The target is a carrier domain-containing protein.

Target sequence: MNETTDVLSLSSQVKDLVLRSLDDSSKVSIGADEELTNHGLDSIKAVSLILELEEVFDIQFADEELLTEHFSTINKIVHQLQNKLAD

Starting nanobody, numbered sequentially along the chain: QVQLQESGGGLVQAGGSLRLSCAASGFTFPPSATGWYRQAPGKEREFVAWIISGGRTIYADSVKGRFTISRDNAKNTVYLQMNSLKPEDTAVYYCARFERVGGDYYVYWGQGTQVTVSS

Structure prediction before any mutation:
Amino acid sequence: MNETTDVLSLSSQVKDLVLRSLDDSSKVSIGADEELTNHGLDSIKAVSLILELEEVFDIQFADEELLTEHFSTINKIVHQLQNKLAD
Amino acid sequence: QVQLQESGGGLVQAGGSLRLSCAASGFTFPPSATGWYRQAPGKEREFVAWIISGGRTIYADSVKGRFTISRDNAKNTVYLQMNSLKPEDTAVYYCARFERVGGDYYVYWGQGTQVTVSS
């Protein structure tokens, strides 16, 4: 229940936040391992998404966690969130 | 009226250093992020660095280890220390300020300052 349910819930929440950050009503889904830059997540939208993740989940990423590869796909973002929330 | 004013650009030899400044005025609240973009002739404007809340920083891979972004909240000013400059760093450097309001975001741009790195 715990870990599997948490991952699916996080994946759904992250997907929703990503779609909202792209601000493109024509987008209906993004694969969890797809590169978000291929879906229009530019550097401004990426910083907005990072800040929104911090607000929604009541966390703050450290400098060493703020690496572009850590936020390049939905699954990677979920992984970062799981690590941060497990603290 | 809000304004971002860049300064500190100029001509420098490869391997040299420059420090850019971005002074903000007219803003009521701290930004969510302030940063630098650059645009070389014939190229798209590209990300260089952000400094976000808590003083945390994000860098483009091409400048990591060579450039350092910092902030002086008392002066409402953000700095970009550029070391080990290369001719490829030649560009107009723009200050960018990011503010989030109610789930939306707004970006403000400065006028730009020219950096030219001679070989």

All structures and effects on binding below are computed predictions, best read as plausible estimates and not as measurements.

## Design 1: R56H

Binder R56, in CDR2, forms a salt bridge with target E54, hydrogen-bonds to the backbone of target F61 and lies against target Q60, D63 and L66. With histidine here, computed binding goes down sharply. The variant cannot be placed on the target with confidence, so its contacts are unknown. Histidine is probably too short, and too rarely charged, to stand in for arginine.

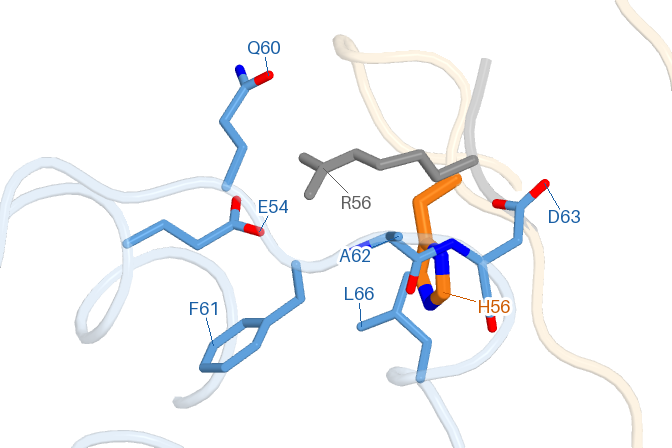
R56H laid onto the earlier design's pose, with the old side chain gray, the new one orange and target residues, including E54, F61 and L66, blue. Here and below, any dashes link polar atoms that lie close in one sampled model; the discussion ignores those that don't recur across predictions.

## Design 2: F98L

In CDR3, binder F98 rests against the target's helical residues I44, V47, S48 and L51. Leucine is favored by the calculation, and this design becomes the template. L98 only grazes the same residues, so added contact does not explain the gain. A smaller hydrophobic side chain may let the binder settle against the helix more easily than a rigid ring does.

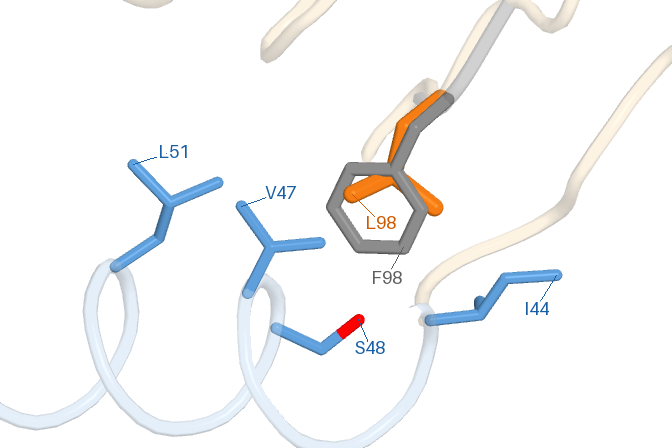
F98L beside target I44, V47, S48 and L51.

## Design 3: W50V

Binder W50, in CDR2, leans on target V47. The calculation strongly disfavors valine. V50 still touches V47, but other contacts disappear: binder T57 with target D63, binder R100 with target E52, and binder W109 with target I44. The bulk of tryptophan seems to support the fit well beyond its own neighborhood.

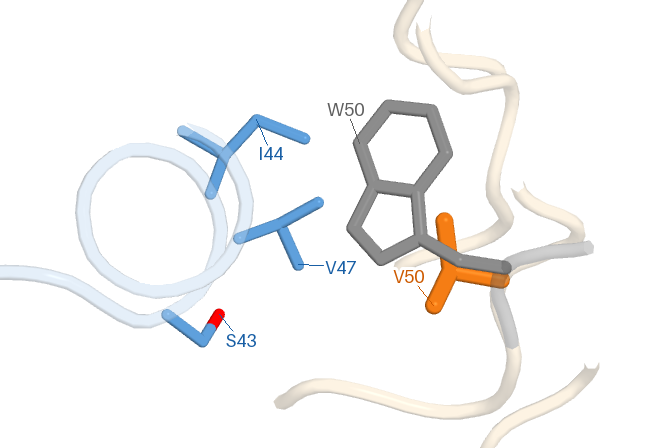
W50V with target S43, I44 and V47.

## Design 4: T57D

Binder T57, in CDR2, hydrogen-bonds through its backbone to target D63. Computed binding goes down with aspartate. The backbone bond survives, which points to the side chain: a negative charge here may be repelled by the acidic D63.

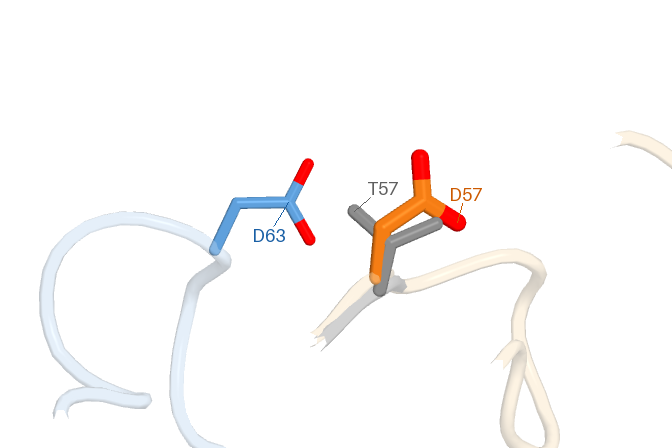
T57D next to target D63.

## Design 5: L98S

The template's L98 makes only glancing contact with target I44, V47, S48 and L51. Serine brings a large drop in computed binding. S98 just brushes target S48, while binder W50 gains contact with target I44. Even a loosely fitting leucine probably fills space and shields hydrophobic surface in a way that a small polar residue cannot.

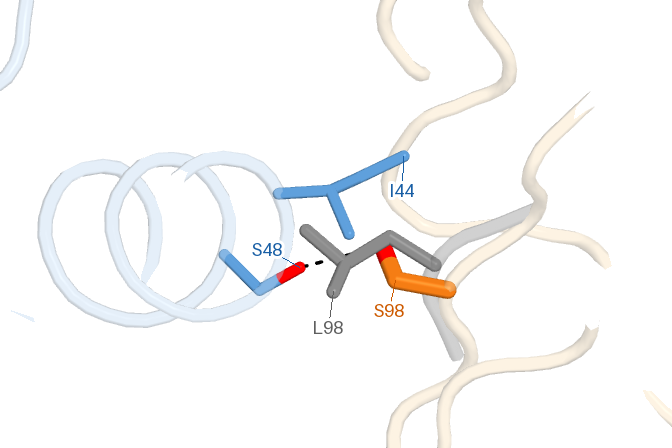
L98S near target I44 and S48, with the old binder laid onto the new pose.

## Design 6: R56M

Methionine replaces binder R56, the partner of target E54 and the F61 backbone. This substitution is heavily disfavored by the calculation. M56 lies against target F61, A62 and L66 but makes neither the salt bridge nor the hydrogen bond. Length and flexibility apparently do not suffice without a polar tip.

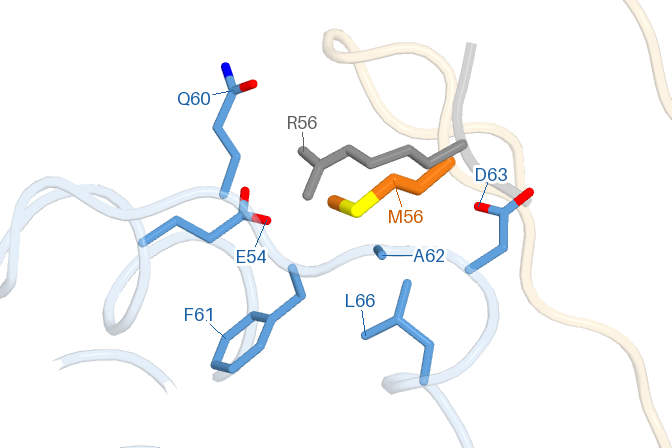
R56M among target E54, Q60, F61, A62, D63 and L66.

## Design 7: I52L

Binder I52, in CDR2, sits against target L51. Computed binding falls steeply on changing to its isomer, leucine. L52 still meets L51, so the contacts do not explain the loss. Isoleucine's branch near the backbone may matter for the shape of the loop or the closeness of the fit.

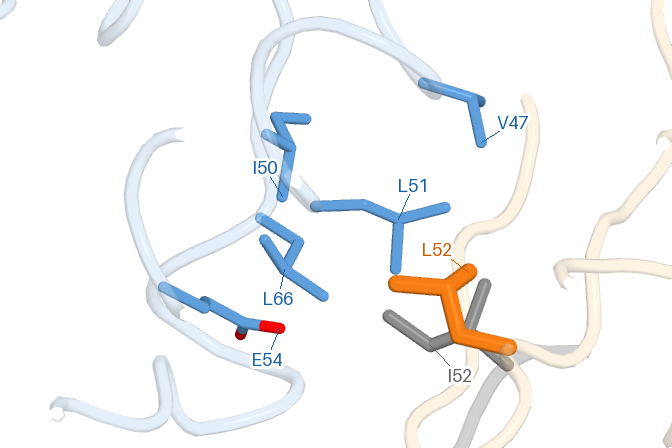
I52L with target V47, I50, L51, E54 and L66.

## Design 8: W50L

Leucine takes the place of binder W50, which contacts target V47. The design is strongly disfavored by the calculation. No reliable arrangement of the complex emerges. Taken with the valine result, this suggests that hydrophobicity alone is not enough and that the broad indole ring matters.

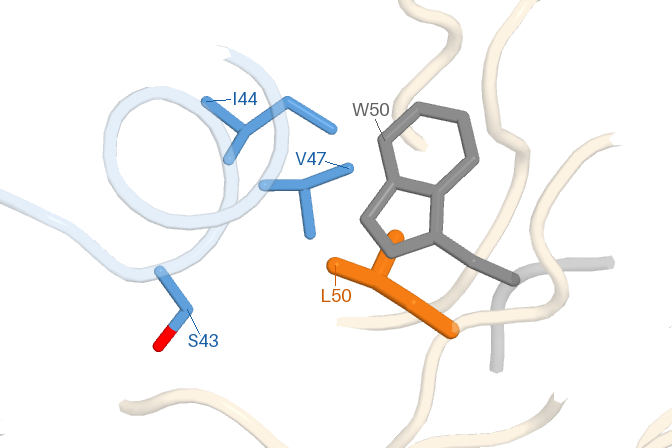
W50L beside target S43, I44 and V47.

## Design 9: R56L

Binder R56, which links target E54 in a helix with target Q60 and F61 in a loop, becomes leucine. Computed binding goes down by a wide margin. The predicted placement is too uncertain to assign contacts. Leucine's side chain has no charge or hydrogen-bond donor, so it presumably cannot engage this polar site.

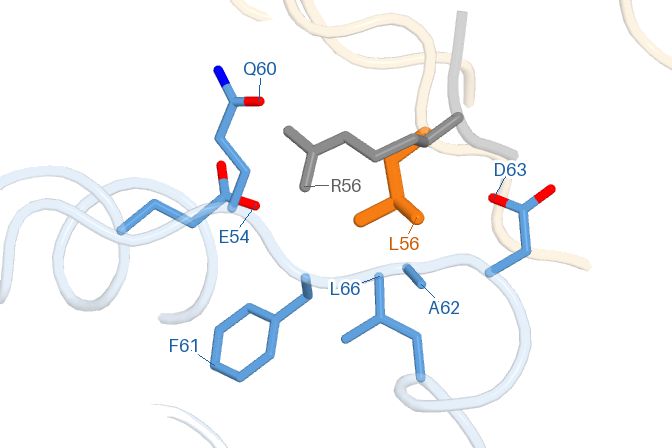
R56L with target residues including E54, Q60 and F61.

## Design 10: I58M

Binder I58, in CDR2, touches target L66. Methionine leaves computed binding about the same, and the template keeps isoleucine. M58 reaches target I50 as well as L66. The extra contact may be offset by the cost of ordering a more flexible side chain.

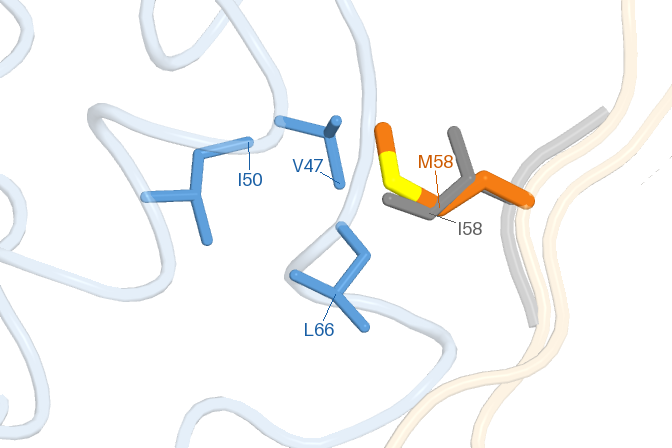
I58M near target V47, I50 and L66.

## Design 11: V107F

In CDR3, binder V107 lies against target I44. Phenylalanine lowers computed binding greatly. F107 still contacts I44 and finds no new partner, so the contacts give no clear cause. The ring may be too bulky for a space that suits valine.

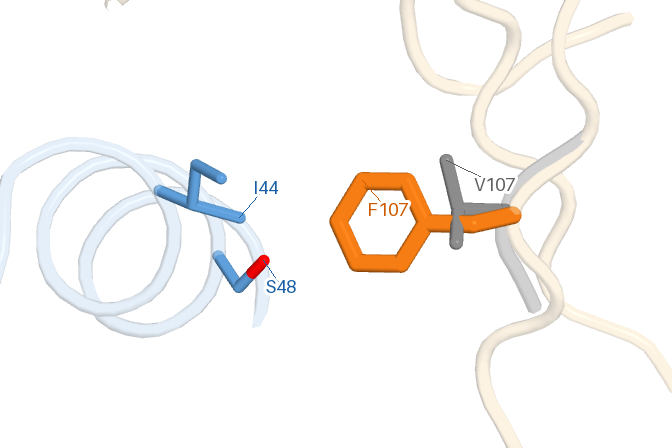
V107F by target I44 and S48, with the old binder laid onto the new pose.

## Design 12: V107Y

The same binder valine, next to target I44, now becomes tyrosine. The calculation disfavors it, though less severely than phenylalanine. Y107 keeps the I44 contact and hydrogen-bonds to target S48, while binder W50 picks up target I44 and binder L98 closes on S48. The hydroxyl may repay part of the cost of fitting a ring here. More contacts do not necessarily mean better predicted binding.

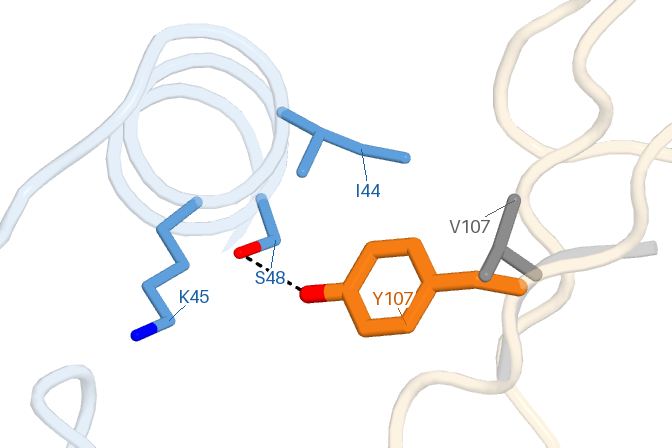
V107Y with target I44, K45 and S48.

## Design 13: R100H

Binder R100, in CDR3, forms salt bridges with target E52 and E55. Computed binding is essentially unchanged with histidine, and arginine stays in the template. H100 loses the bridges and only skims E55. These charge pairs may contribute little overall, perhaps because water solvates the separated charges about as well.

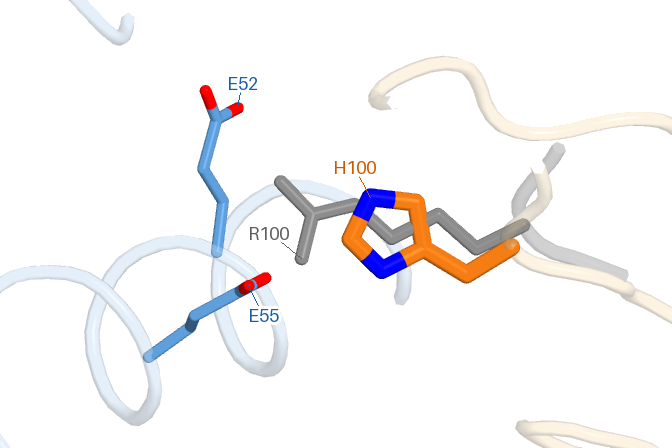
R100H opposite target E52 and E55.

## Design 14: L98W

Tryptophan replaces binder L98, which lightly touches the target helix from I44 to L51. Computed binding decreases. W98 presses against target I44 and V47 and hydrogen-bonds to the I44 backbone, and binder W50 gains target S43. However, binder F47, I52 and R56 lose contact with target S43, L51 and L66, respectively. The large ring seems to win local contacts by displacing the surrounding interface.

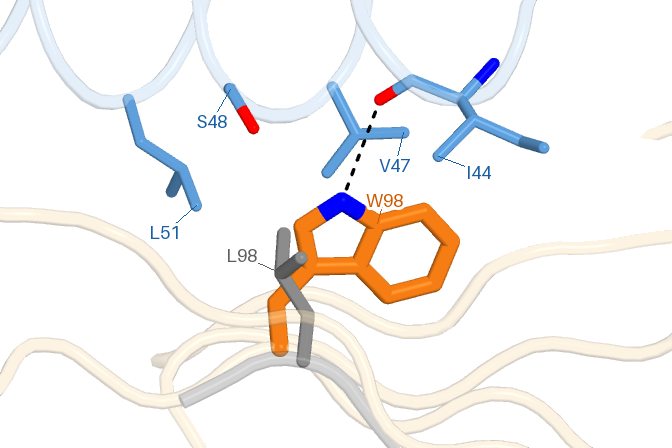
L98W against target I44, V47, S48 and L51.

## Design 15: D104R

Binder D104, in CDR3, makes a salt bridge with target R20. The calculation is roughly indifferent to reversing its charge, and the template retains aspartate. R104 has no persistent contact with the target. The original bridge is probably peripheral, leaving the arginine free to turn toward solvent.

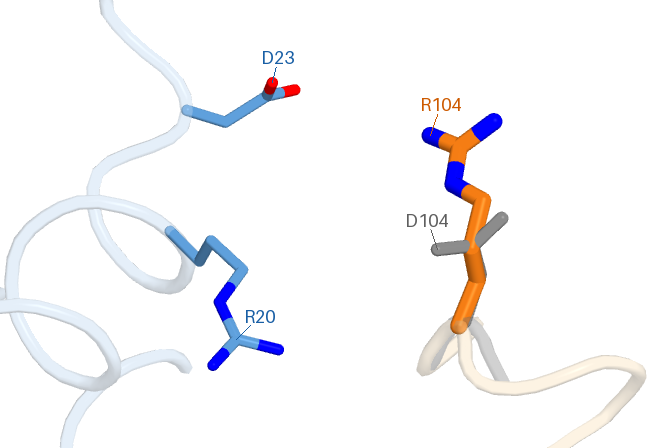
D104R with target R20 and D23.

## Design 16: G55D

Binder G55, in CDR2, has no lasting contact with the target. With aspartate, computed binding goes up, and G55D joins F98L in the template. D55 makes only marginal contact with target D63, itself acidic, which does not account for the gain. An effect on the conformation of the loop carrying binder R56 is one possibility.

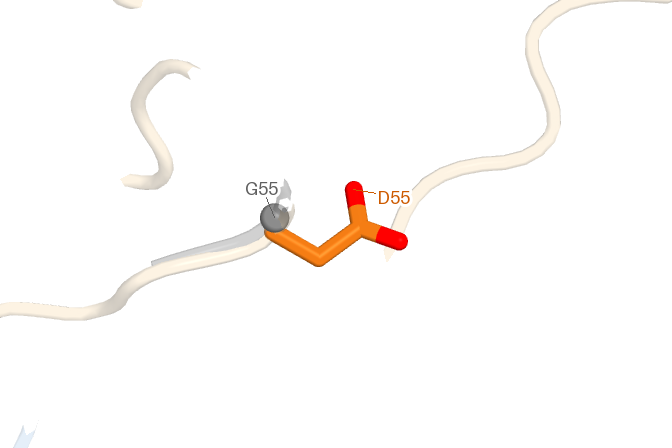
G55D, with no target residue close enough to be drawn.

## Design 17: Y105D

Binder Y105, in CDR3, rests on target S48 and L51 and hydrogen-bonds to target E52. Aspartate is favored by the calculation and is carried forward in the template. D105 hydrogen-bonds to S48, and binder R100 now both touches and hydrogen-bonds to that serine. Binder W50 gains target I44, while packing is lost between binder Y37 and target S43 and between binder R56 and target D63. Removing the ring plausibly makes room for a polar network around S48.

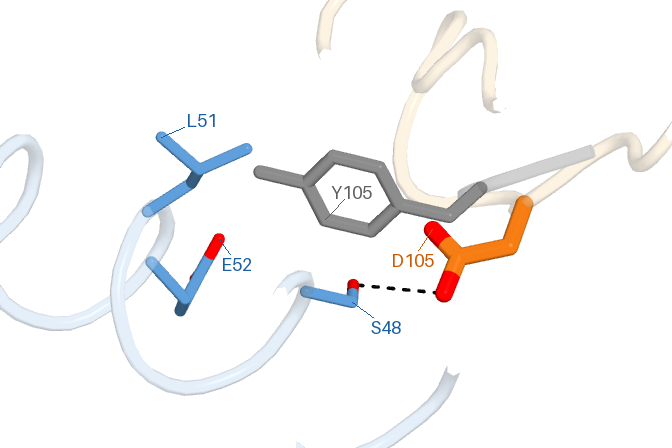
Y105D beside target S48, L51 and E52.

## Design 18: R56Q

In the current template, R56 pairs with target E54, bonds to the backbone of target F61 and touches target Q60 and L66. Glutamine sends computed binding down. Q56 keeps all these partners, but the salt bridge to E54 becomes an ordinary hydrogen bond. This suggests that the positive charge itself matters. The retained polar contacts may explain why the loss is milder than with histidine, methionine or leucine, although those were made on earlier templates.

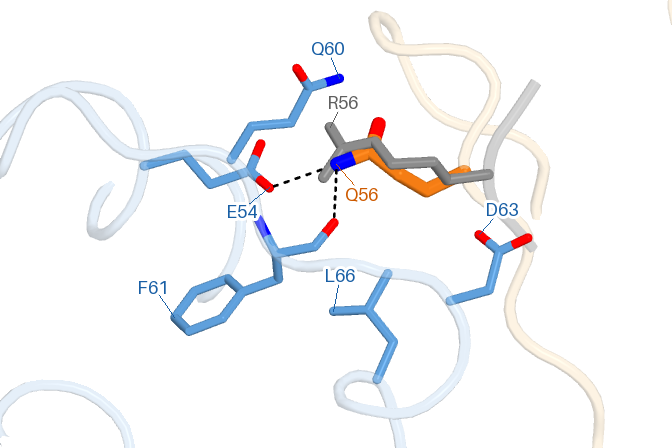
R56Q among target E54, Q60, F61, D63 and L66.

## Design 19: L98Y

Binder L98 now sits against target S48. Tyrosine is disfavored by the calculation. Y98 contacts target V47 and S48 and hydrogen-bonds to the latter, and binder Y37 regains its packing against target S43. Meanwhile, binder D105 loses its bond to S48, and binder R100 no longer lies against target S48 and L51. As with tryptophan, an aromatic ring here appears to crowd out its neighbors.

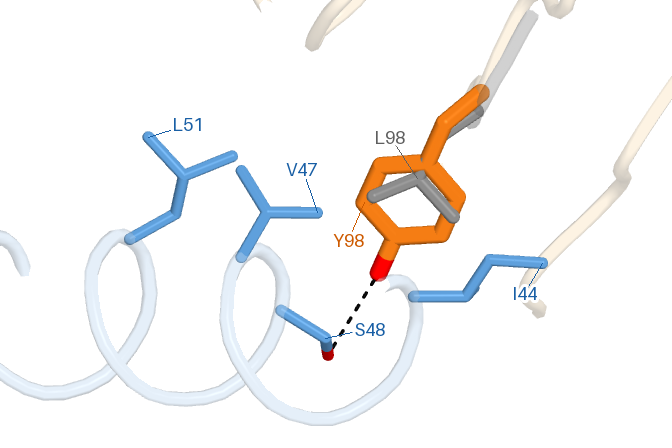
L98Y with target I44, V47, S48 and L51.

## Final design

The best of the series is design 17, F98L+G55D+Y105D, whose computed binding is far above that of the starting nanobody. Its interface is predicted with confidence.

Final sequence: QVQLQESGGGLVQAGGSLRLSCAASGFTFPPSATGWYRQAPGKEREFVAWIISGDRTIYADSVKGRFTISRDNAKNTVYLQMNSLKPEDTAVYYCARLERVGGDDYVYWGQGTQVTVSS

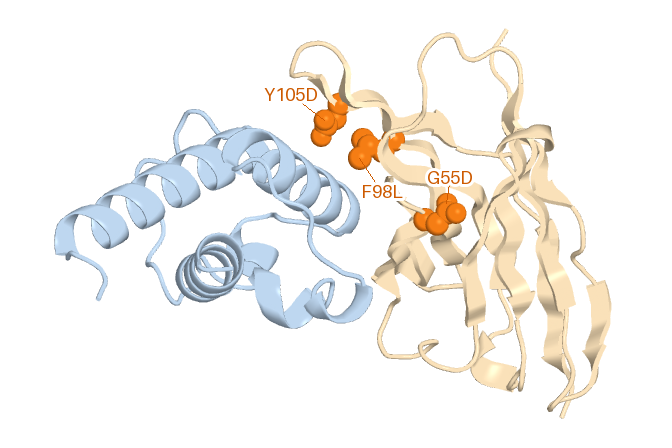
The whole final complex, with the target pale blue, the binder pale orange and the side chains of F98L+G55D+Y105D as orange spheres.

## What this target wants from a binder

The predictions favor a binder that covers the hydrophobic helical face formed by target I44, V47 and L51 and supplies polar partners around it. CDR2 appears to carry much of the interface. It does best with tryptophan at 50 against target I44 and V47, isoleucine at 52 against target L51, and a long, positively charged arginine at 56 reaching target E54 and the F61 backbone. Binder framework residues Y37 and F47 meet target S43, and binder W109 meets target I44, though none of these is varied here.

In CDR3, the predictions prefer moderate size: leucine at 98, valine at 107, and aspartate at 105, which joins binder R100 in hydrogen-bonding to target S48. Aspartate is also favored at binder position 55, for reasons the contacts leave open. Binder positions 58, 100 and 104 each tolerate the substitution tried, without gain.

The calculation argues against shrinking binder W50, moving the branch of I52, removing the charge of R56 or placing an acid at 57. It also disfavors serine at 98 and aromatic rings at 98 or 107, even where those rings add contacts of their own.